The binder, an antibody Fv, covers a surface of the BolA protein from Rhodobacterales made up of a helical face, a neighbouring β-strand and the loops beside them. Arginines and histidines lie among hydrophobic side chains here, and the Fv reaches them mainly through CDR-H2, CDR-H3 and CDR-L3.

Target sequence: MRLDAQIRDRLQAAFRPQRLEVINESAQHAGHAGDDGSGESHWRVRISDESFEGQSRIARHRAIHAAIGRDLMDRIHALAIEIG

Starting design: VH: EVQLVESGPALVKPTQTLTLTCSFSGFSLSTTEVNVSWIRQPPGKALEWLALILTSPVEDYITYSSSLKTRLTISKDTSKSQVVLTMTNMDPVDTATYYCARLDEFDPTNDDGLDLWGRGTLVTVSS VL: QPVLTQPPSASGTPGQRVTISCSGSSSNIGSGSVSWYQQVPGTAPKLLIYGNNKRPSGVPDRFSGSKSATSASLAISGLQSEDEADYYCAAQDPYILGYDVFGGGTKLTVL

Computed backbone of the complex, before any changes:
């Protein structure tokens, strides 16, 4: 299973998001610092979910990282999270 | 009183691995969530963010500077109330004062910031 | 070059108001929260301003922060000799938690 599908599945399992986009941005960093050549190094998640209402920025990020899990996070160089 | 203290070697040779420890007093990592950034400052230069760990009694979540991720590992030692940073393949350009700092939230707005810093530890990478 | 641009130095006499600028872009200052840090030489940075314009407990109200579009400013009114320090702005990345970009610092001299 591709990494984008795994990230999406875990976020959908942990939340019932109104918006969920999992975007591979690795091509934008090809040949630059931080590129490992895998094509799966740089990711963006755009997510909106009712559970984020009233939560702080730190709490929202903690919840999203927990849902993705350490095993997948260790395979990523950079993750950008747009909540809203 | 809550305090953070960095410890590690003052001198490291090129290609060696640096291990730094951030020790906490005033609370226990076994029962408390704490968020720790590592930041460095080369002599006479600007601060540079390295990594963040979000600790909890259950699981830790980690982000790294993307340009340095292949050289960095951050971990938690709950029994010692410590966070540990490891940086591989040290080079003279890595000479800096290394700080650990707490990322914390402010009531009532829940804005956040690095509100508590260790005193820093100077690491010199020899030529 | 630092991502955020600050003047390398500033000066004032006791009692004056001094401002320190911080120039960035829409991708950092325009999108993320700004913080200011005070660093007395030989010591660790101390958080002075968070959330663009808020002071932590214990920071005097003569320190104030502001932000517009792509720039931020620290103002120090009623300048005192103990305000002599280095001052750094920082912008939080809006999407990567913990990732701060810092200015190059401004050395404030109190004459």
């Amino acid at each position: 299973m591709r990494l984008d599908a795994q990230i999406r599945d875990r976020l959908q399992a942990a939340f019932r998001p109104q918006r969920l986009e999992v975007i591979n941005e690795s091509a934008q960093h090809a040949g630059h610092a931080g590129d490992d050549g895998s094509g799966e190094s740089h990711w963006r998640v755009r997510i909106s979910d009712e559970s984020f209402e009233g939560q702080s920025r730190i709490a929202r990020h903690r919840a999203i990282h927990a849902a993705i899990g350490r095993d997948l996070m260790d395979r990523i160089h950079a993750l950008a999270i747009e909540i809203g | 009183e809550v305090q953070l203290v960095e410890s590690g070697p003052a001198l490291v040779k090129p290609t060696q691995t640096l291990t730094l420890t951030c020790s906490f007093s005033g609370f226990s990592l076994s029962t408390t969530e704490v968020n720790v950034s590592w930041i460095r400052q080369p002599p006479g230069k600007a601060l540079e963010w390295l990594a963040l760990i979000l600790t909890s009694p259950v699981e830790d979540y980690i982000t790294y500077s993307s340009s340095l991720k292949t050289r960095l590992t951050i971990s938690k030692d709950t029994s010692k109330s410590q966070v540990v940073l490891t940086m591989t393949n040290m080079d003279p350009v890595d000479t800096a004062t290394y700080y650990c700092a707490r990322l914390d939230e402010f009531d009532p707005t829940n804005d956040d910031g690095l509100d508590l810093w260790g005193r820093g530890t100077l690491v010199t990478v020899s030529s | 070059q630092p991502v955020l641009t600050q003047p390398p130095s500033a000066s004032g006499t006791p009692g004056q108001r001094v401002t320190i600028s911080c120039s960035g872009s829409s991708s950092n200052i325009g999108s993320g929260s700004v913080s200011w840090y005070q660093q007395v030489p030989g010591t660790a940075p101390k958080l002075l301003i968070y959330g663009n314009n808020k002071r932590p407990s214990g920071v005097p109200d003569r320190f104030s922060g502001s932000k517009s579009a792509t720039s931020a400013s620290l103002a120090i009114s009623g300048l005192q000799s103990e305000d002599e320090a280095d001052y750094y702005c920082a912008a939080q990345d809006p999407y990567i938690l913990g990732y701060d970009v810092f200015g190059g610092g401004t050395k404030l001299t109190v004459l």

All structures and binding outcomes here are computer predictions, not measurements. Residues are numbered sequentially along each chain, with no antibody numbering scheme.

## Variant 1: CDR-H1, CDR-H2 and CDR-L3

Heavy-chain N35S/L54Y with light-chain Q92A is predicted to bind much worse than the starting design. Heavy-chain Asn35 hydrogen-bonds to target Arg62 and light-chain Gln92 to target Arg57, whereas their shorter replacements make no lasting contact. Heavy-chain Tyr54 lies against target Ile58 instead of Arg62, and the Fv takes a different pose. Losing partners for both arginines is a plausible cause, but the substitutions cannot be judged separately.

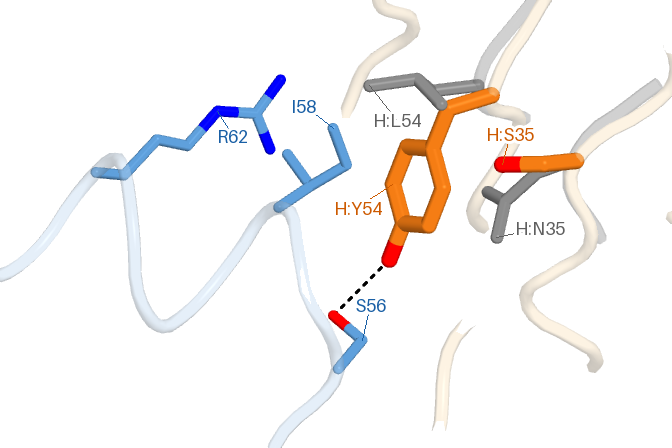
Heavy-chain L54Y and N35S near target Ser56, Ile58 and Arg62, with the old binder laid onto the new pose, old side chains gray, new ones orange and target residues blue. These views use one predicted model apiece and draw its polar contacts as dashes; the discussion ignores those that don't recur across predictions.

## Variant 2: CDR-H2 and CDR-L3

With heavy-chain L54F and light-chain I96M/L97V, predicted binding is greatly reduced. In the starting design, heavy-chain Leu54 rests on target Arg62, light-chain Ile96 on target Ala80, and light-chain Leu97 on target Arg57, Ile58 and His61. The variant has no reliable placement, so its contacts cannot be read. All the replacements are hydrophobic, which suggests that shape matters at one or more of these sites.

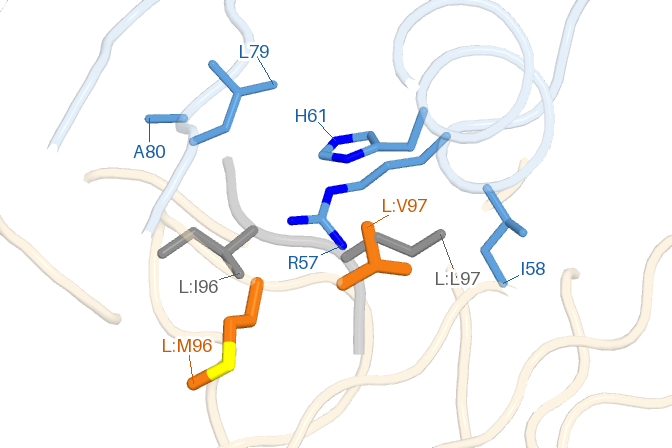
Light-chain L97V and I96M with target Arg57, Ile58, His61, Leu79 and Ala80.

## Variant 3: heavy-chain position 54

Heavy-chain L54M alone is predicted to bind far worse. Leucine packs against target Arg62, but methionine only grazes target Ile58. The pose shifts: light-chain Tyr95 finds target Glu25 and His29, while light-chain Gln92 and Asp93 lose their hydrogen bonds to target Arg57. An unbranched, flexible side chain apparently cannot reproduce leucine's fit.

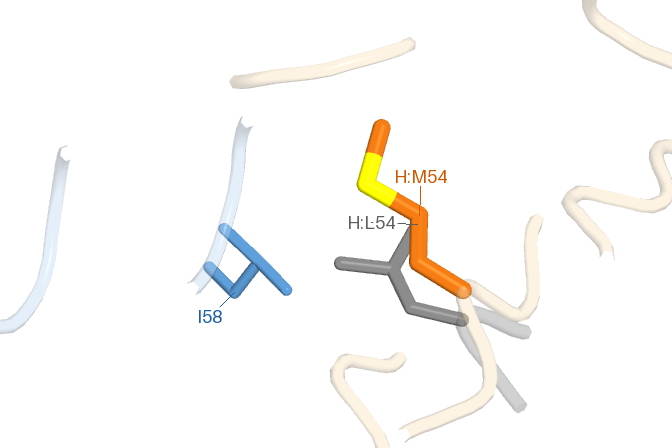
Heavy-chain L54M beside target Ile58, with the old binder laid onto the new pose.

## Variant 4: heavy-chain position 61

Predicted binding is improved by heavy-chain Y61M. The tyrosine in CDR-H2 lies on target His65 and Ala66, and the methionine lies on target His61 and His65, which are one helical turn apart. Heavy-chain Leu54 also gains packing against target Ile58, although heavy-chain Glu33 no longer packs against target Arg62. A slim, flexible side chain may follow this helix face better than a rigid ring. This becomes the best design so far, and Y61M is carried forward.

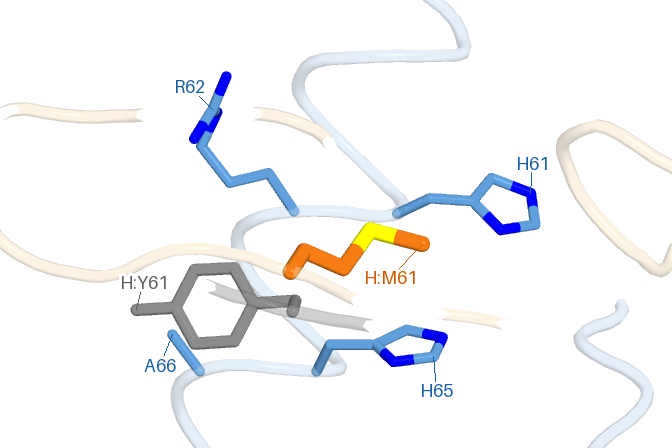
Heavy-chain Y61M with target His61, Arg62, His65 and Ala66.

## Variant 5: light-chain position 95

Light-chain Y95I greatly reduces predicted binding relative to the Y61M design. Tyr95 in CDR-L3 runs along the target strand at Ala80, Ile81 and Glu82 and forms a backbone-to-backbone hydrogen bond with Ile81. Isoleucine keeps only the Ala80 contact. Light-chain Ile96 also leaves target Ala80, and light-chain Asp93 loses its bond to target Arg57. The tyrosine side chain probably holds the loop where its backbone can pair with the strand.

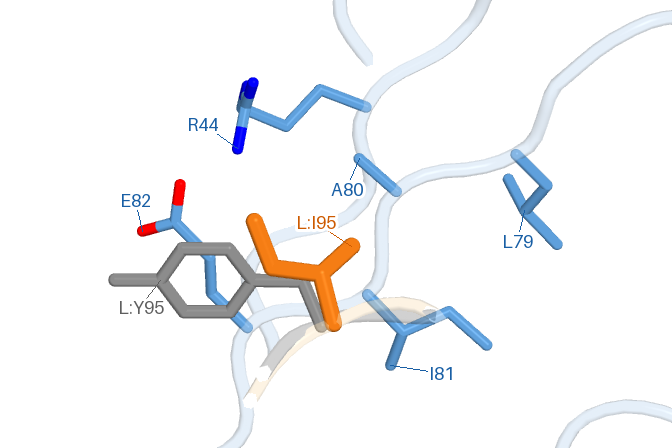
Light-chain Y95I with target Arg44, Leu79, Ala80, Ile81 and Glu82.

## Variant 6: light-chain position 95

The variant carrying light-chain Y95H is predicted to bind much worse. Histidine still pairs with the target strand, but at Ile83 instead of Ile81, and it packs against Glu82 and Ile83. As the pose shifts, heavy-chain Lys69 loses contacts with target Ile76 and His77, and heavy-chain Asp112 comes off target Ile58. A smaller, more polar ring seems unable to hold the original register.

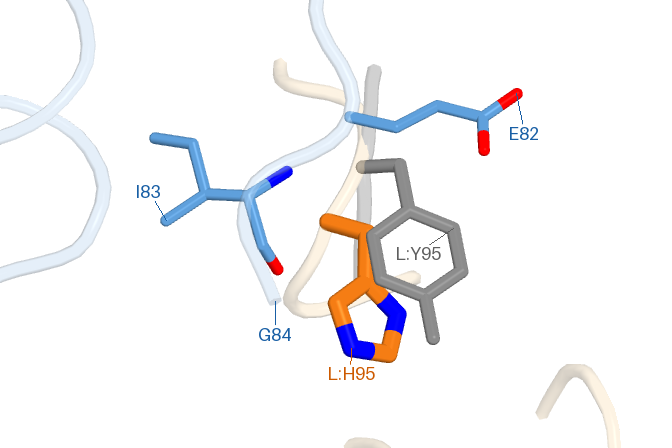
Light-chain Y95H with target Glu82, Ile83 and Gly84, the old binder laid onto the new pose.

## Variant 7: heavy-chain position 60

Predicted binding is reduced with heavy-chain D60S, though less severely than with the light-chain Tyr95 substitutions. The aspartate only brushes target Arg70, and serine has no persistent contact. So slight a contact explains little, but an acidic group near this arginine-rich surface may supply a longer-range attraction that serine lacks.

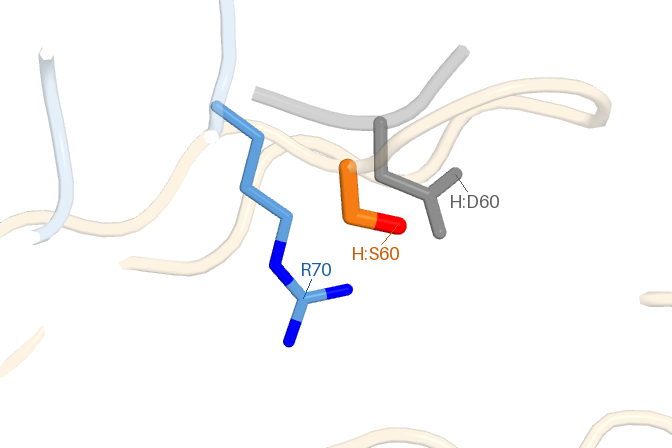
Heavy-chain D60S near target Arg70.

## Variant 8: heavy-chain position 54

Heavy-chain L54F, on its own, leaves predicted binding greatly reduced. Phenylalanine packs against target Ile58 and Arg62, just as leucine does in the best design so far, but neighbouring heavy-chain Thr55 loses its backbone hydrogen bond to Arg62. The bulkier ring may nudge CDR-H2 out of place. Touching the same residues does not guarantee the same fit.

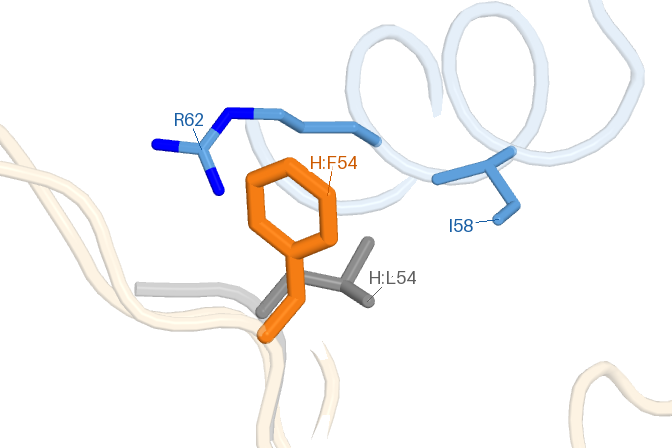
Heavy-chain L54F with target Ile58 and Arg62.

## Variant 9: heavy-chain position 35

With heavy-chain N35V, the Fv is predicted to bind far worse. In the best design so far, Asn35 makes only glancing contact with target Ile58 and Arg62, yet the valine variant has no dependable pose. Those contacts do not account for the loss. The amide may provide a polar setting for the arginine or support the Fv's own loops.

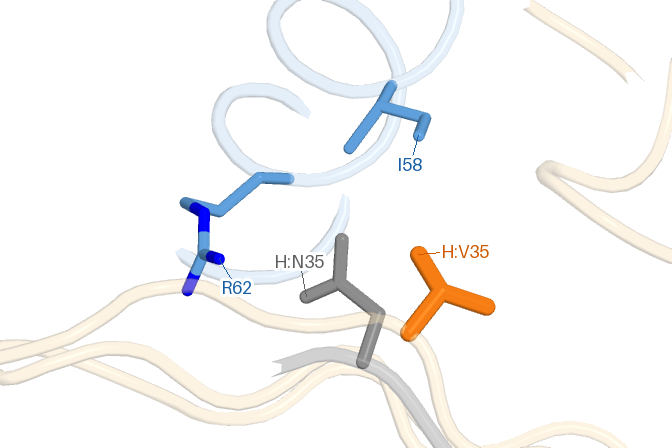
Heavy-chain N35V near target Ile58 and Arg62, with the variant laid onto the earlier design's pose.

## Variant 10: light-chain position 97

Light-chain L97D brings a large reduction in predicted binding. Leucine sits against target Arg57, Ile58 and His61, while aspartate moves to target Ala78 and light-chain Tyr99 takes over at Arg57 and His61. The backbone bonds from light-chain Asp93 to target Arg57 and from light-chain Tyr95 to target Ile81 disappear. Despite the nearby positive charge, the site appears to need nonpolar packing.

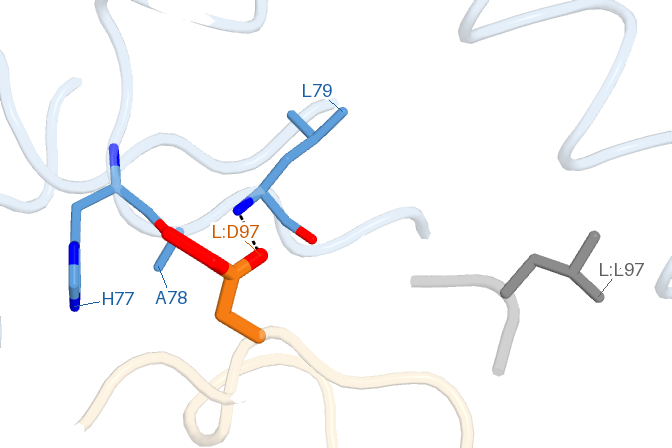
Light-chain L97D with target His77, Ala78 and Leu79, the old binder laid onto the new pose.

## Variant 11: light-chain position 97

Light-chain L97E is predicted to bind much worse. Glutamate gives up leucine's packing and finds no stable partner. The pose shifts, light-chain Tyr99 moves onto target Arg57, and light-chain Gln92 and Asp93 lose their hydrogen bonds to that arginine. Extra length does not rescue an acid here, consistent with the cost of burying a carboxylate beside target Ile58.

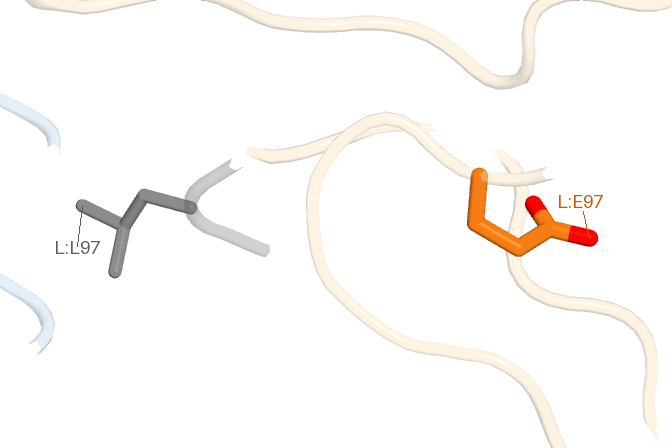
Light-chain L97E, with the old binder laid onto the new pose and no target residue close enough to be drawn.

## Variant 12: CDR-H3 and CDR-L3

Heavy-chain G113D with light-chain D93V/P94V is predicted to bind better than the Y61M design. Light-chain Pro94 only skims target Arg57 and Ile81, whereas Val94 makes a backbone hydrogen bond to target His61. Light-chain Val93 gives up the aspartate's backbone bond to target Arg57 and just grazes it. Heavy-chain position 113 has no lasting target contact before or after.

Elsewhere, heavy-chain Met61 adds packing against target Arg62, while light-chain Tyr95 and Ile96 lose packing against target Glu82 and Ala80, respectively. Removing proline may let CDR-L3 settle against the helix, but no substitution is isolated. All three are carried forward in the new best design so far.

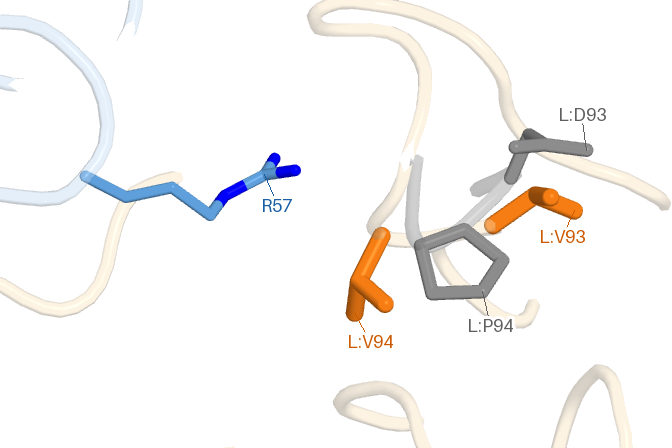
Light-chain P94V and D93V near target Arg57.

## Variant 13: CDR-H2, CDR-H3 and CDR-L3

Predicted binding is greatly reduced when heavy-chain L54I/L103D and light-chain Q92D are added to that design. Beforehand, both leucines pack against target Ile58, heavy-chain Leu54 also contacts target Arg62, and light-chain Gln92 hydrogen-bonds to target Arg57. Afterwards, no trustworthy pose emerges. A charge beside Ile58, altered branching and a shorter reach towards Arg57 could each contribute.

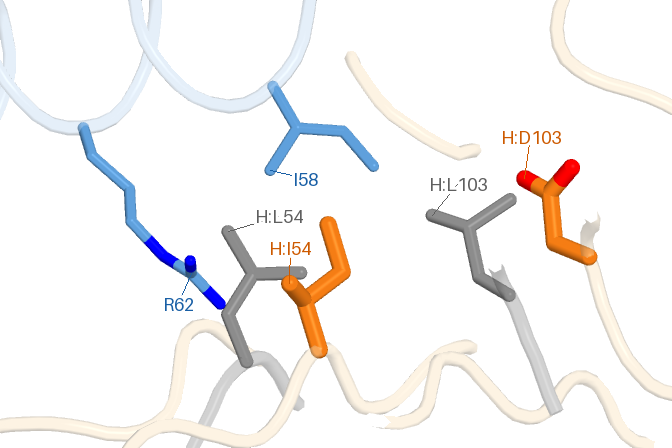
Heavy-chain L54I and L103D with target Ile58 and Arg62.

## Variant 14: heavy-chain position 103

Heavy-chain L103A is predicted to bind far worse. Leu103 in CDR-H3 rests against target Ile58, and with alanine the complex has no well-defined arrangement. A methyl group probably leaves a gap in the hydrophobic cluster around that isoleucine, although an effect on the loop's own shape is also possible.

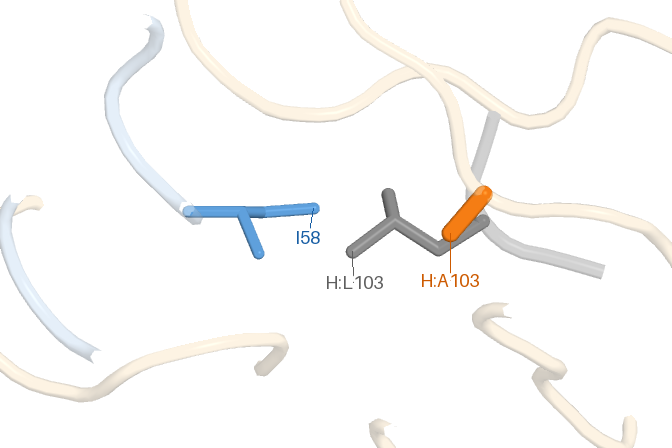
Heavy-chain L103A beside target Ile58.

## Variant 15: CDR-H3 and CDR-L3

Combining heavy-chain E105D/N110V with light-chain Y95N greatly reduces predicted binding. Heavy-chain Asp105 keeps the glutamate's hydrogen bond to target Ser56 and its packing against target Ile58, but heavy-chain Val110 loses the asparagine's contact with Ser56. Light-chain Asn95 pairs with the target backbone at Glu82 instead of Ile81.

In the shifted pose, heavy-chain Glu33 and Asn35 bond to target Arg62, while heavy-chain Glu59, Ser66 and Lys69 lose bonds to target Arg62, His77 and Ile76, respectively. The slip along the strand resembles light-chain Y95H, though the CDR-H3 substitutions may share the blame.

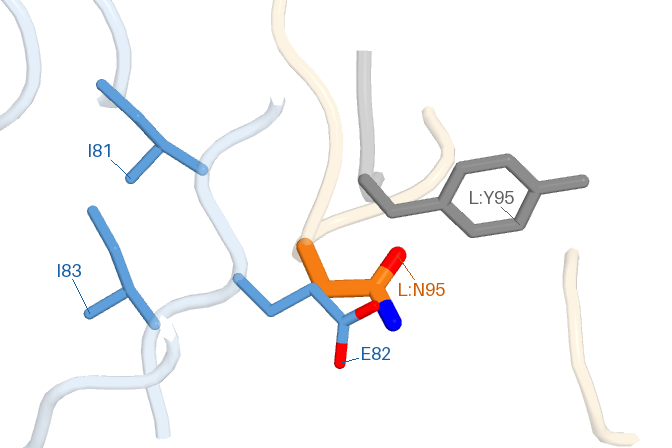
Light-chain Y95N with target Ile81, Glu82 and Ile83, the old binder laid onto the new pose.

## Variant 16: CDR-H2, CDR-H3 and CDR-L1

Heavy-chain M61Y/F106Y with light-chain G32S is predicted to bind much worse. It removes the methionine that spans target His61, Arg62 and His65, while the other two positions have no regular target contact beforehand. The variant cannot be placed with confidence. The restored tyrosine may contribute, but the starting design accommodates it, so the other substitutions or the changed background probably matter too.

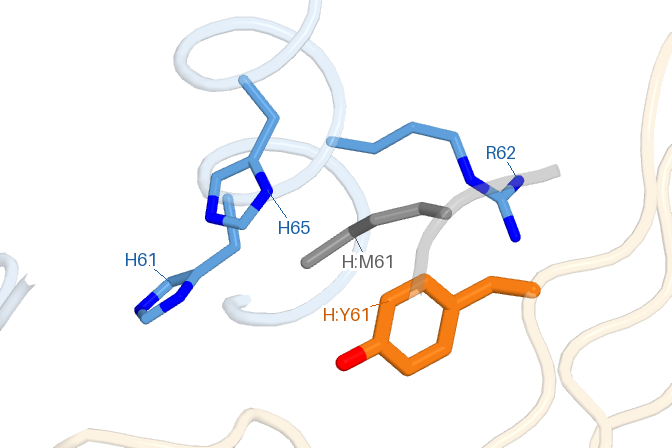
Heavy-chain M61Y with target His61, Arg62 and His65.

## Variant 17: heavy-chain position 54

Heavy-chain L54F, now made in the design from variant 12, greatly reduces predicted binding. Here leucine packs against target Ile58 and Arg62 and makes a backbone hydrogen bond to Arg62. With phenylalanine, no convincing pose remains. Together with variant 8, this suggests that the ring fits poorly in either background.

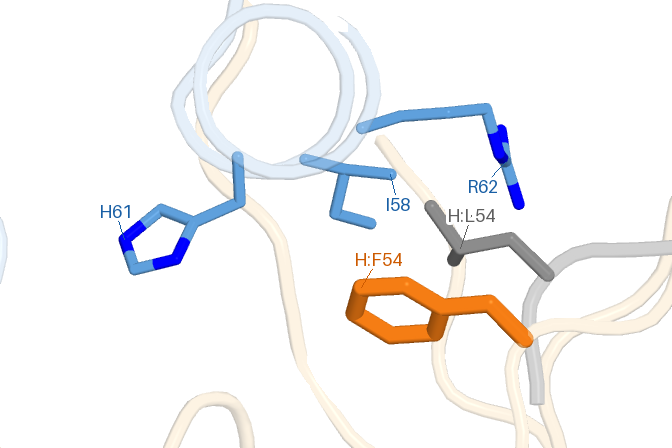
Heavy-chain L54F with target Ile58, His61 and Arg62.

## The resulting design

The best design overall is variant 12, which carries heavy-chain Y61M/G113D and light-chain D93V/P94V. It is predicted to bind better than the starting design, and its interface is modelled with confidence.

Final design: VH: EVQLVESGPALVKPTQTLTLTCSFSGFSLSTTEVNVSWIRQPPGKALEWLALILTSPVEDMITYSSSLKTRLTISKDTSKSQVVLTMTNMDPVDTATYYCARLDEFDPTNDDDLDLWGRGTLVTVSS VL: QPVLTQPPSASGTPGQRVTISCSGSSSNIGSGSVSWYQQVPGTAPKLLIYGNNKRPSGVPDRFSGSKSATSASLAISGLQSEDEADYYCAAQVVYILGYDVFGGGTKLTVL

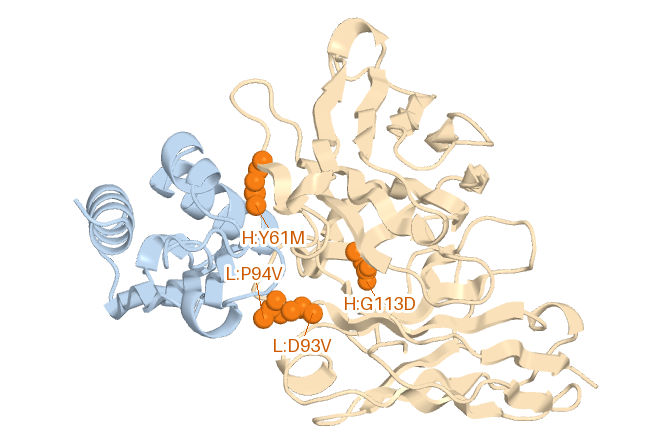
The whole final complex, with the target pale blue, the binder pale orange and side chains that differ from the start as orange spheres.

## What the predictions favor

On the target helix, the predictions favor closely fitted nonpolar side chains. Leucines at heavy-chain 54 and 103 and light-chain 97 surround target Ile58, and methionine at heavy-chain 61 lies along target His61, Arg62 and His65. On the strand, they favor tyrosine at light-chain 95, with its backbone paired to target Ile81.

Polar contacts frame this core. Target Arg57 meets heavy-chain Asp112 in a salt bridge and light-chain Gln92 in a hydrogen bond, target Arg62 bonds to the CDR-H2 backbone, and target Ser56 meets heavy-chain Glu105 and Asn110. Heavy-chain framework residues Ser66 and Lys69 hold the target loop at Ile76 and His77. These contacts are present in the final model, but none of these side chains is tested alone. Heavy-chain Asn35 and Asp60 are worth keeping despite their light contacts, and the light-chain valines at 93 and 94 are supported only as a set with heavy-chain Asp113.

The predictions argue against phenylalanine or methionine at heavy-chain 54, shrinking heavy-chain 103 to alanine, acids at light-chain 97, and smaller replacements for light-chain Tyr95. Although this surface is rich in arginine, an acid is a poor trade for a leucine that packs against it.